The binder covered a surface of the PX domain of sorting nexin Mvp1 from Schizosaccharomyces pombe, made up of helical segments, short stretches of strand and the loops around them. Every structure here was computed, and the effect of each sequence change was inferred from those models rather than measured.

Target sequence: TSFPASLEMNVDIDLEPSGYFFYRHNNYIISDSSNTREVLRRYSDFFWLHSYLMKKYPFRRVPLIPLKKFHFAKRNASTQNSFLEHRRQELSDFVNDLSHHPIFSNDEVVRVFFTEPNVF

The starting design, an 85-residue helical minibinder, was the first baseline: SKEIKRLRRIIAKKMPVIIELIREYFGKKDAEKLINMLRNAKTADEIVDVLQKVDELAGGKDVDDVKENLLMLTLVASKLDEALQ

Backbone model:
């Protein structure tokens, strides 16, 4: 019922809608290495999932996610793009840490988060 | 090129979504200012100028949906800027 230990997860920035509903707030695509499923999530969905895990498993170390707020000073596009790529990498690490974790990978909400469109 | 056409199409699709978000989160005068700035932006750096103005006009209000979408637009515009060099 858990993901296979060798299965890698990808979190990609959604640059172009793939033909699903026009979701104004979905900015990330979660997929597995078999590339058979894609789900669309926004940063706040990851934040919610992290909060859910923190409440449900108070005695386990829940993988970290990047900070919700971005603090913005006048910068250039390169600086902002680096922020966005850093966030993508941290969300990817979060997802992979969950998918390889013996407890969290079996959590039903985590499994739904990775596989079911339109629930978040 | 084919890549330039793709990037321009992505920008065109994102623009109405971002404009609607701006109207949703800001009052009429602030929204009009931000939308005019956005429509006149020609480079990724100019889109960052819009992002900064959003933060200034928000005055601490939660406008993360607008900011997230402008960040995505900035990335696409950066790729277009590189392709046009």

Substitutions always refer to the binder, and each variant was made from the baseline, the best design up to that point.

Carrying Val48Leu + Lys67Phe + Met72Ser, the binder formed a far weaker predicted interaction than the baseline. Met72, on helix 4, had lain against target Ile13, Asn27, Tyr28 and Leu84, whereas the short, polar serine only grazed Asn27 and Leu84, probably leaving that patch underfilled. Phe67 traded target Phe70 for Phe72, and Leu48, on helix 3, lost target Arg75.

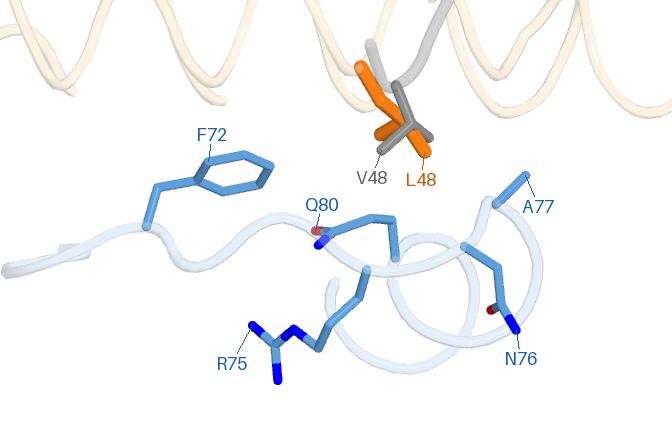
Val48Leu near target Arg75, Asn76, Ala77 and Gln80, with the old side chain gray, the new one orange and target residues blue. These views use one predicted model apiece and draw its polar contacts as dashes; a bond that most other predictions lack is treated as absent in the text.

With Asp45Glu + Val48Ile + Glu68Asp + Lys79Pro, the complex was predicted to form much less readily. Asp68 kept the salt bridge to target Arg87 and added a hydrogen bond to Tyr28. However, Glu45 lost the hydrogen bond to the target's Ala77 backbone, and Ile48 lost Asn76 and Ala77. Pro79 gave up target Leu15 and, lacking a backbone amide hydrogen, may have disturbed helix 4.

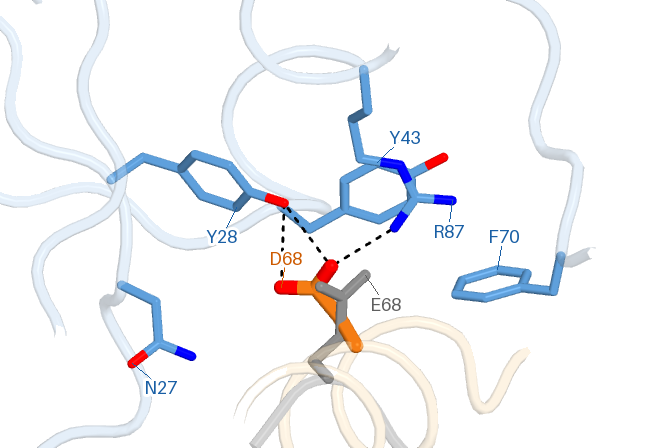
Glu68Asp beside target Asn27, Tyr28, Tyr43, Phe70 and Arg87.

Given Leu21Tyr + Asp45Thr, the variant was expected to fall well short of the baseline in binding. On helix 1, Tyr21 exchanged packing against target Arg24 for a hydrogen bond to the His25 backbone. Thr45 lost the backbone hydrogen bond to target Ala77, as Glu45 had, hinting that aspartate's length and charge suited this spot.

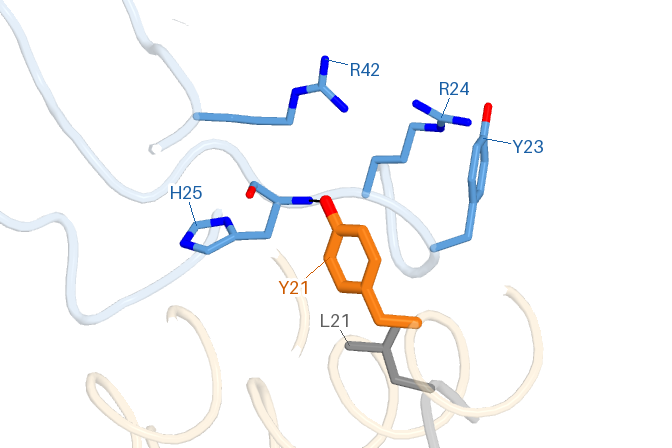
Leu21Tyr with target Tyr23, Arg24, His25 and Arg42.

The computed verdict on Arg9Phe + Ile10Glu + Val76Leu was reduced binding. Ile10 had rested against target Glu16, and glutamate there brought two negative charges together, a plausible source of repulsion. Phe9 removed a nearby positive charge and found no lasting partner. Leu76 did settle against target Leu15.

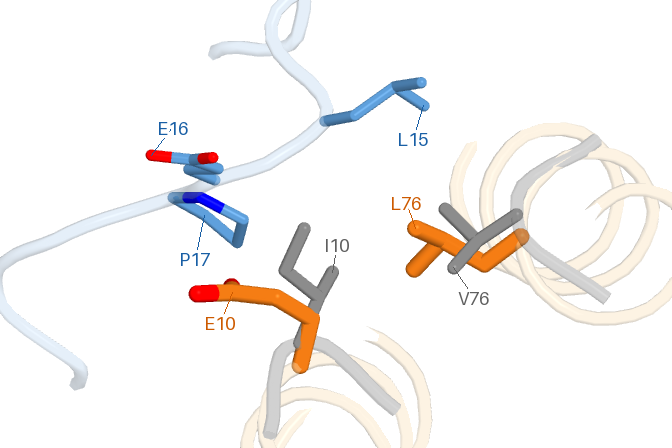
Ile10Glu and Val76Leu near target Leu15, Glu16 and Pro17.

Against the target, Asp64Leu + Thr74Ala + Lys79Tyr made for a far worse predicted binder. In the baseline, Asp64 had brushed target Lys68, Thr74 had met Ala77 and Lys79 had met Leu15. The variant could not be placed reliably on the target, so no new contacts were available to explain the drop.

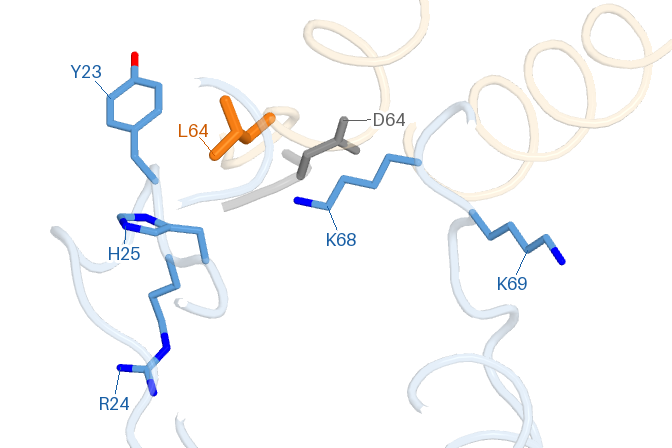
Asp64Leu with target Tyr23, Arg24, His25, Lys68 and Lys69.

Bearing Arg9Glu + Lys14Arg + Lys33Glu + Leu75Tyr, the binder had a weaker modelled interaction than the baseline. Tyr75 kept leucine's target partners, Ile13, Leu15, Asn81 and Leu84, but its bulk may have displaced binder Met72, which lost target Asn27 and Tyr28. Arg14 gained hydrogen bonds to the backbone of target Asp14 and Leu15. Neither new glutamate made steady contact, although Glu9 added negative charge in the neighbourhood of target Glu16.

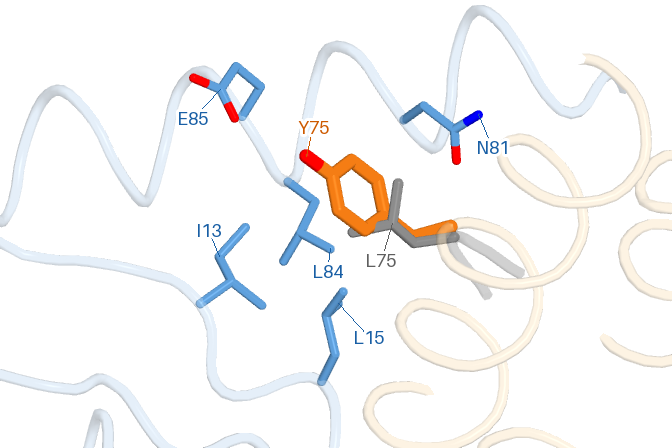
Leu75Tyr among target Ile13, Leu15, Asn81, Leu84 and Glu85.

After Leu21Phe + Asp64Glu + Asp65Asn + Lys79Pro, the complex was expected to form less readily. Neutral Asn65, on helix 4, lost aspartate's salt bridge to target Arg42 and its hydrogen bond to His25, and Pro79 again left target Leu15. These losses may have outweighed the new packing of Phe21 against target His25 and of Glu64 against Lys68 and Lys69.

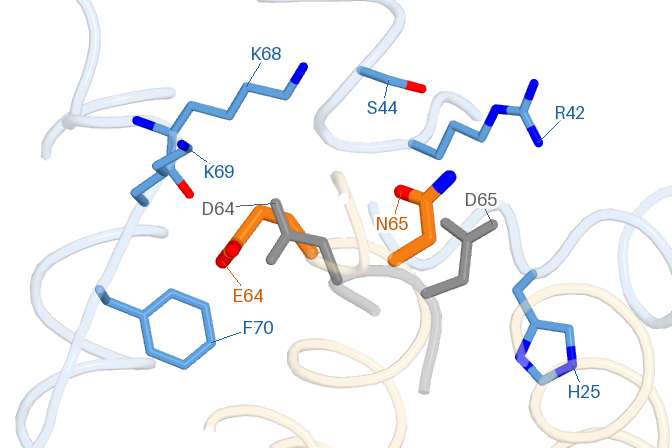
Asp64Glu and Asp65Asn near target His25, Arg42, Ser44, Lys68 and Lys69.

With Leu21Gln + Leu71Trp, the variant was predicted to fall short of the baseline. Trp71, on helix 4, retained target Phe70, Gln80 and Phe83 and also reached Leu84 and Arg87, while Gln21 let go of target Arg24. Either that lost packing or crowding by the large indole could have been responsible; a wider contact area was evidently no guarantee of improvement.

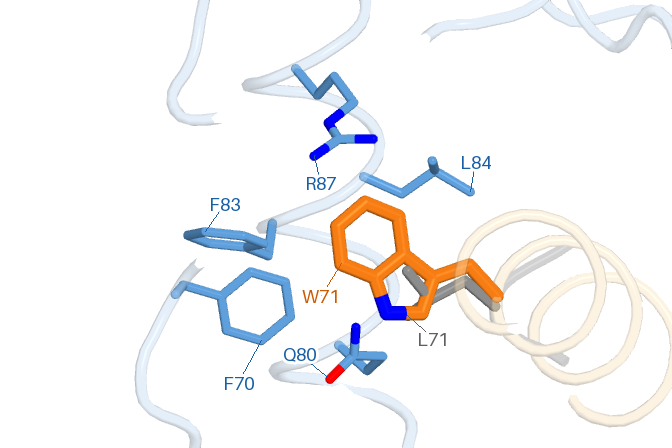
Leu71Trp against target Phe70, Gln80, Phe83, Leu84 and Arg87.

The predicted verdict on Leu21Tyr + Asp49Glu + Lys67Glu + Glu68Arg was greatly reduced binding. No trustworthy arrangement of the complex emerged. Glu68 had paired with target Arg87, so arginine there would be expected to turn attraction into repulsion. Still, Lys67 had lain against target Phe70, and Leu21Tyr had already appeared in a poor variant, so the cause remained uncertain.

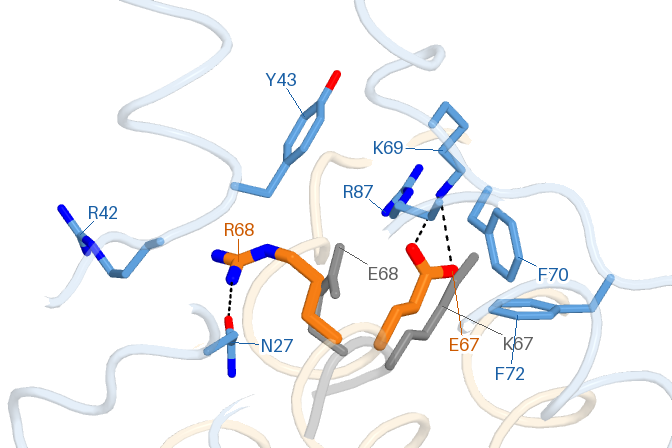
Glu68Arg and Lys67Glu with target Arg42, Tyr43, Phe70, Phe72 and Arg87.

In the model, Arg9His + Gln52Glu + Met72His made for a worse binder. His72 kept all of methionine's target partners, and Glu52, on helix 3, swapped target Phe72 for a salt bridge to Arg75. His9 made no steady contact. These contacts did not readily explain the result, though a polar ring may have suited target Ile13 and Leu84 less well than flexible methionine.

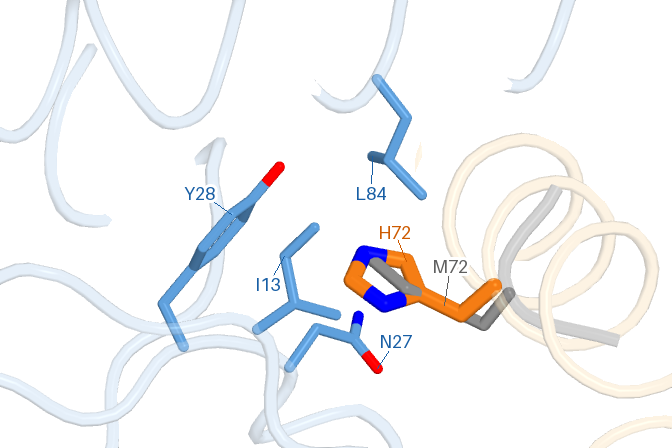
Met72His among target Ile13, Asn27, Tyr28 and Leu84.

Carrying Asp55Glu + Glu68Asp, the binder formed a stronger predicted interaction than the baseline. Asp55, on helix 3, had only skimmed target Phe72, whereas the longer glutamate reached a salt bridge with Arg75. Asp68 preserved the pairing with target Arg87. The added bridge was a plausible reason for the gain, although neither substitution was tested alone. This variant became the baseline.

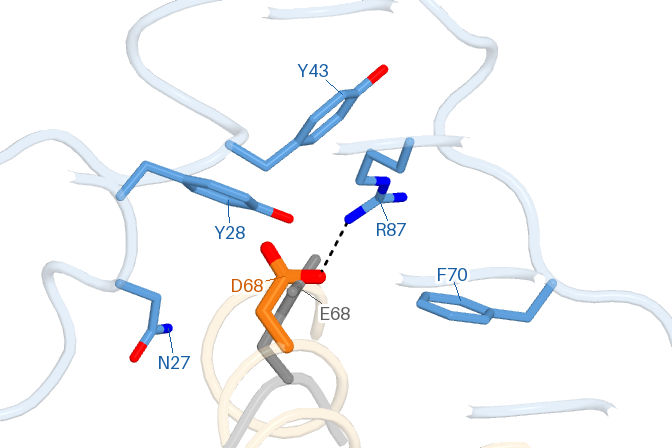
Glu68Asp with target Asn27, Tyr28, Tyr43, Phe70 and Arg87.

With Glu55Gln + Asp68Glu, the complex was modelled to form less readily. Uncharged Gln55 lost the bridge to target Arg75 and turned to His71 and the Phe72 backbone. Glu68 still paired with target Arg87, while binder Arg9 lost a bridge to target Glu16. The result was consistent with an acid being useful at position 55.

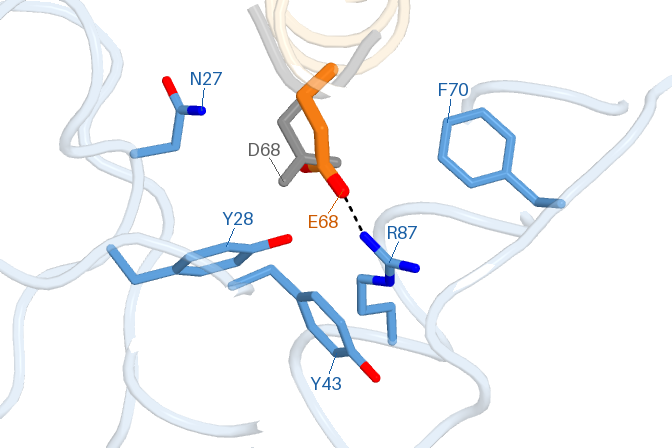
Asp68Glu beside target Asn27, Tyr28, Tyr43, Phe70 and Arg87.

Given Lys67Leu + Asn69Met + Leu75Asp, the variant was expected to bind far less well than the baseline. Asp75 lost target Leu15 and set a charge against hydrophobic Leu84, which was probably costly. Binder Val48 also came away from target Arg75, Asn76 and Ala77. Extra packing by Leu67 on target Phe70 and Phe72, and by Met69 on Asn27, did not make up the difference.

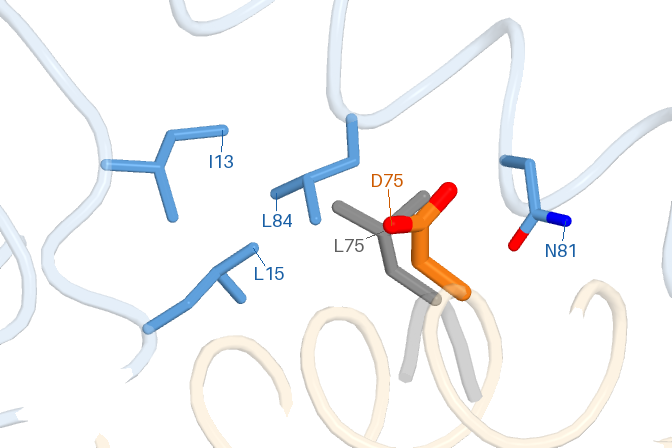
Leu75Asp among target Ile13, Leu15, Asn81 and Leu84.

The modelled verdict on Lys14Glu + Glu20Gln + Asp65Gln was reduced binding. The binder shifted on the target: Glu14 left target Leu15 for Pro17 and Arg24, Gln20 met Phe21, and Gln65 exchanged the Arg42 salt bridge for backbone hydrogen bonds to Phe22 and Arg24. Bridges from binder Arg6 to target Glu16 and binder Glu55 to target Arg75 also disappeared, suggesting that the new position matched charges less well.

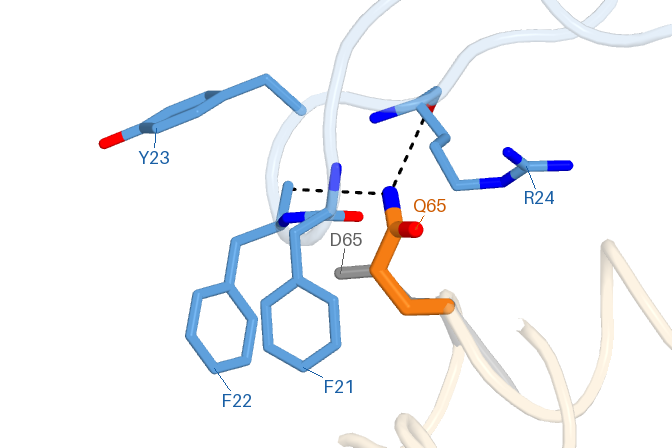
Asp65Gln near target Phe21, Phe22, Tyr23 and Arg24, with the old binder laid onto the new pose.

Against the target, Lys14Arg + Met15Lys + Thr74Ile made for a better predicted binder. Lys14 had simply rested on target Leu15; arginine's guanidinium, with its several donors, hydrogen-bonded to the Asp14 and Leu15 backbone and to Asn27, and the side chain also met Pro17. Ile74 offered a more hydrophobic surface to target Ala77, and Lys15 stayed clear of the target. Arg14 had also occurred in the weaker Tyr75 variant, so any benefit seemed to depend on its company. All three substitutions entered the baseline.

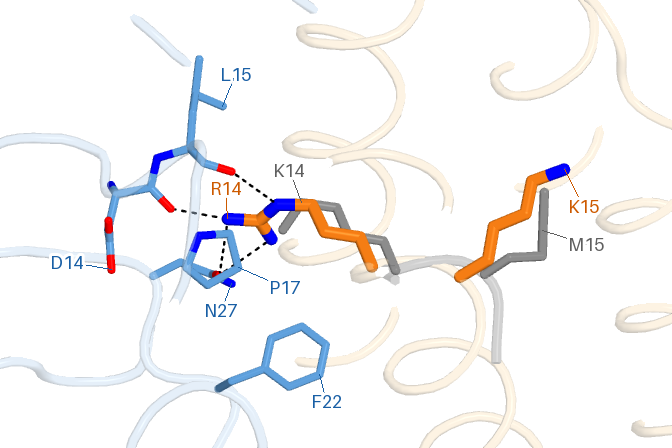
Lys14Arg and Met15Lys with target Asp14, Leu15, Pro17, Phe22 and Asn27.

Bearing Ile10Val + Gln52Ile + Asp68Glu, the binder had a weaker computed interaction than the baseline. Glu68 held target Arg87 but gave up aspartate's hydrogen bonds to Asn27 and Tyr28, and binder Asp64 and Asp65 lost nearby contacts. Val10 stayed on target Glu16, and Ile52 added Phe72 but could offer no side-chain hydrogen bond. The thinner polar network may have contributed.

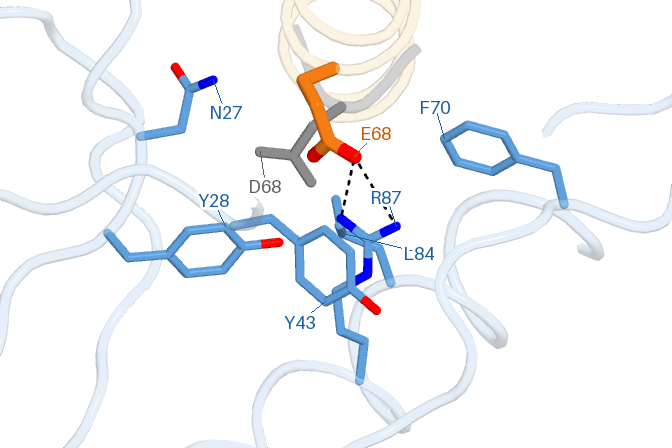
Asp68Glu near target Asn27, Tyr28, Tyr43, Leu84 and Arg87.

After Pro16Ala + Ile47Val + Leu51Gly + Asp68Glu, the complex was predicted to form more readily. Glu68 shed the same hydrogen bonds, so that loss was not decisive by itself. Gly51 gave up target Gln80, and helix 3 changed partners: binder Val48 lost contacts, while Asp45 gained target Arg75 and Gln52 gained Phe72 and Lys74. Ala16 and Val47 had no steady target contact. Removing the leucine may have let helix 3 reseat, and replacing proline may have steadied helix 1, but the contacts did not settle this. The variant became the baseline.

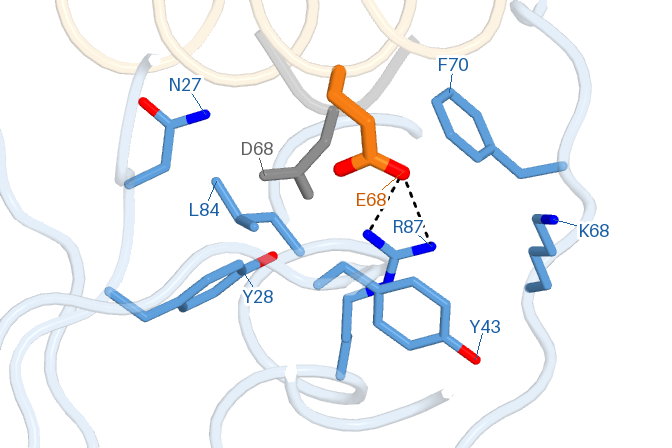
Asp68Glu with target Asn27, Tyr28, Tyr43, Lys68 and Arg87.

Given Ile10Thr + Val17Tyr + Glu55Asp, the variant was expected to roughly equal the baseline. Thr10 added a hydrogen bond to target Glu16, and Tyr17 reached Arg24 and His25. Glu55 had by now been hydrogen-bonding to target His71 and the Phe72 backbone, and the shorter aspartate kept only the backbone bond. Binder Arg9 also lost its bridge to target Glu16. Gains and losses apparently balanced, and the baseline was kept.

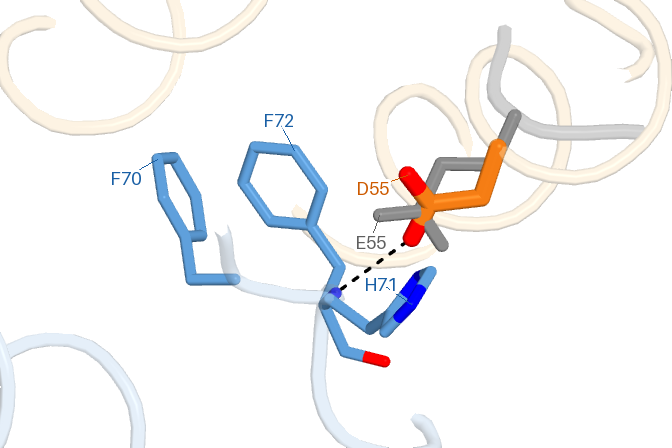
Glu55Asp beside target Phe70, His71 and Phe72.

The best design overall carried Lys14Arg + Met15Lys + Pro16Ala + Ile47Val + Leu51Gly + Asp55Glu + Thr74Ile, with position 68 back at glutamate. It had a confidently modelled interface and was predicted to bind far better than the start.

Final sequence: SKEIKRLRRIIAKRKAVIIELIREYFGKKDAEKLINMLRNAKTADEVVDVGQKVEELAGGKDVDDVKENLLMLILVASKLDEALQ

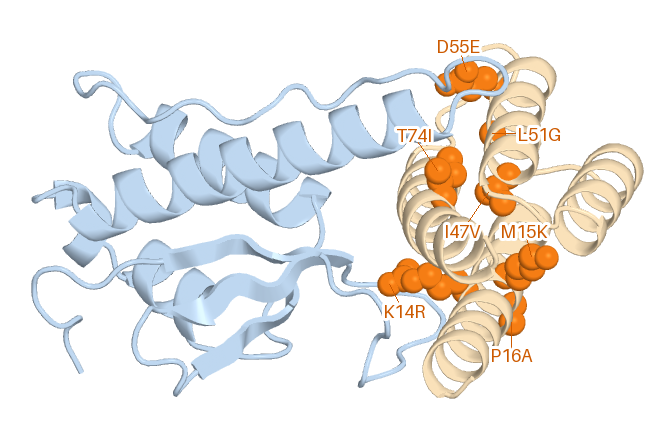
The final complex, with the target pale blue, the binder pale orange and side chains that differ from the start as orange spheres.

Overall, the predictions favored a hydrophobic face on helix 4: binder Leu71 against target Phe70 and Phe83, Met72 against Tyr28 and Leu84, Ile74 against Phe72 and Ala77, and Leu75 against Ile13, Leu15 and Leu84. Around it, they favored an acid of either length at binder position 68 for target Arg87. On helix 1, they favored basic residues at 6, 9 and 13 around target Glu16, and Arg14 for the adjacent loop backbone. On helix 3, they favored Asp45 at the target's Ala77 backbone, and Gln52 and an acid at 55 along the loop from His71 to Arg75.

Because substitutions always came in groups, the warnings were tentative. The predictions disfavored variants with small or polar residues at binder position 72, bulky aromatics at 71 or 75, a charge at 75, acids at 9, 10 or 14, arginine at 68, a neutral amide at 65, proline at 79, or a replacement for Leu21.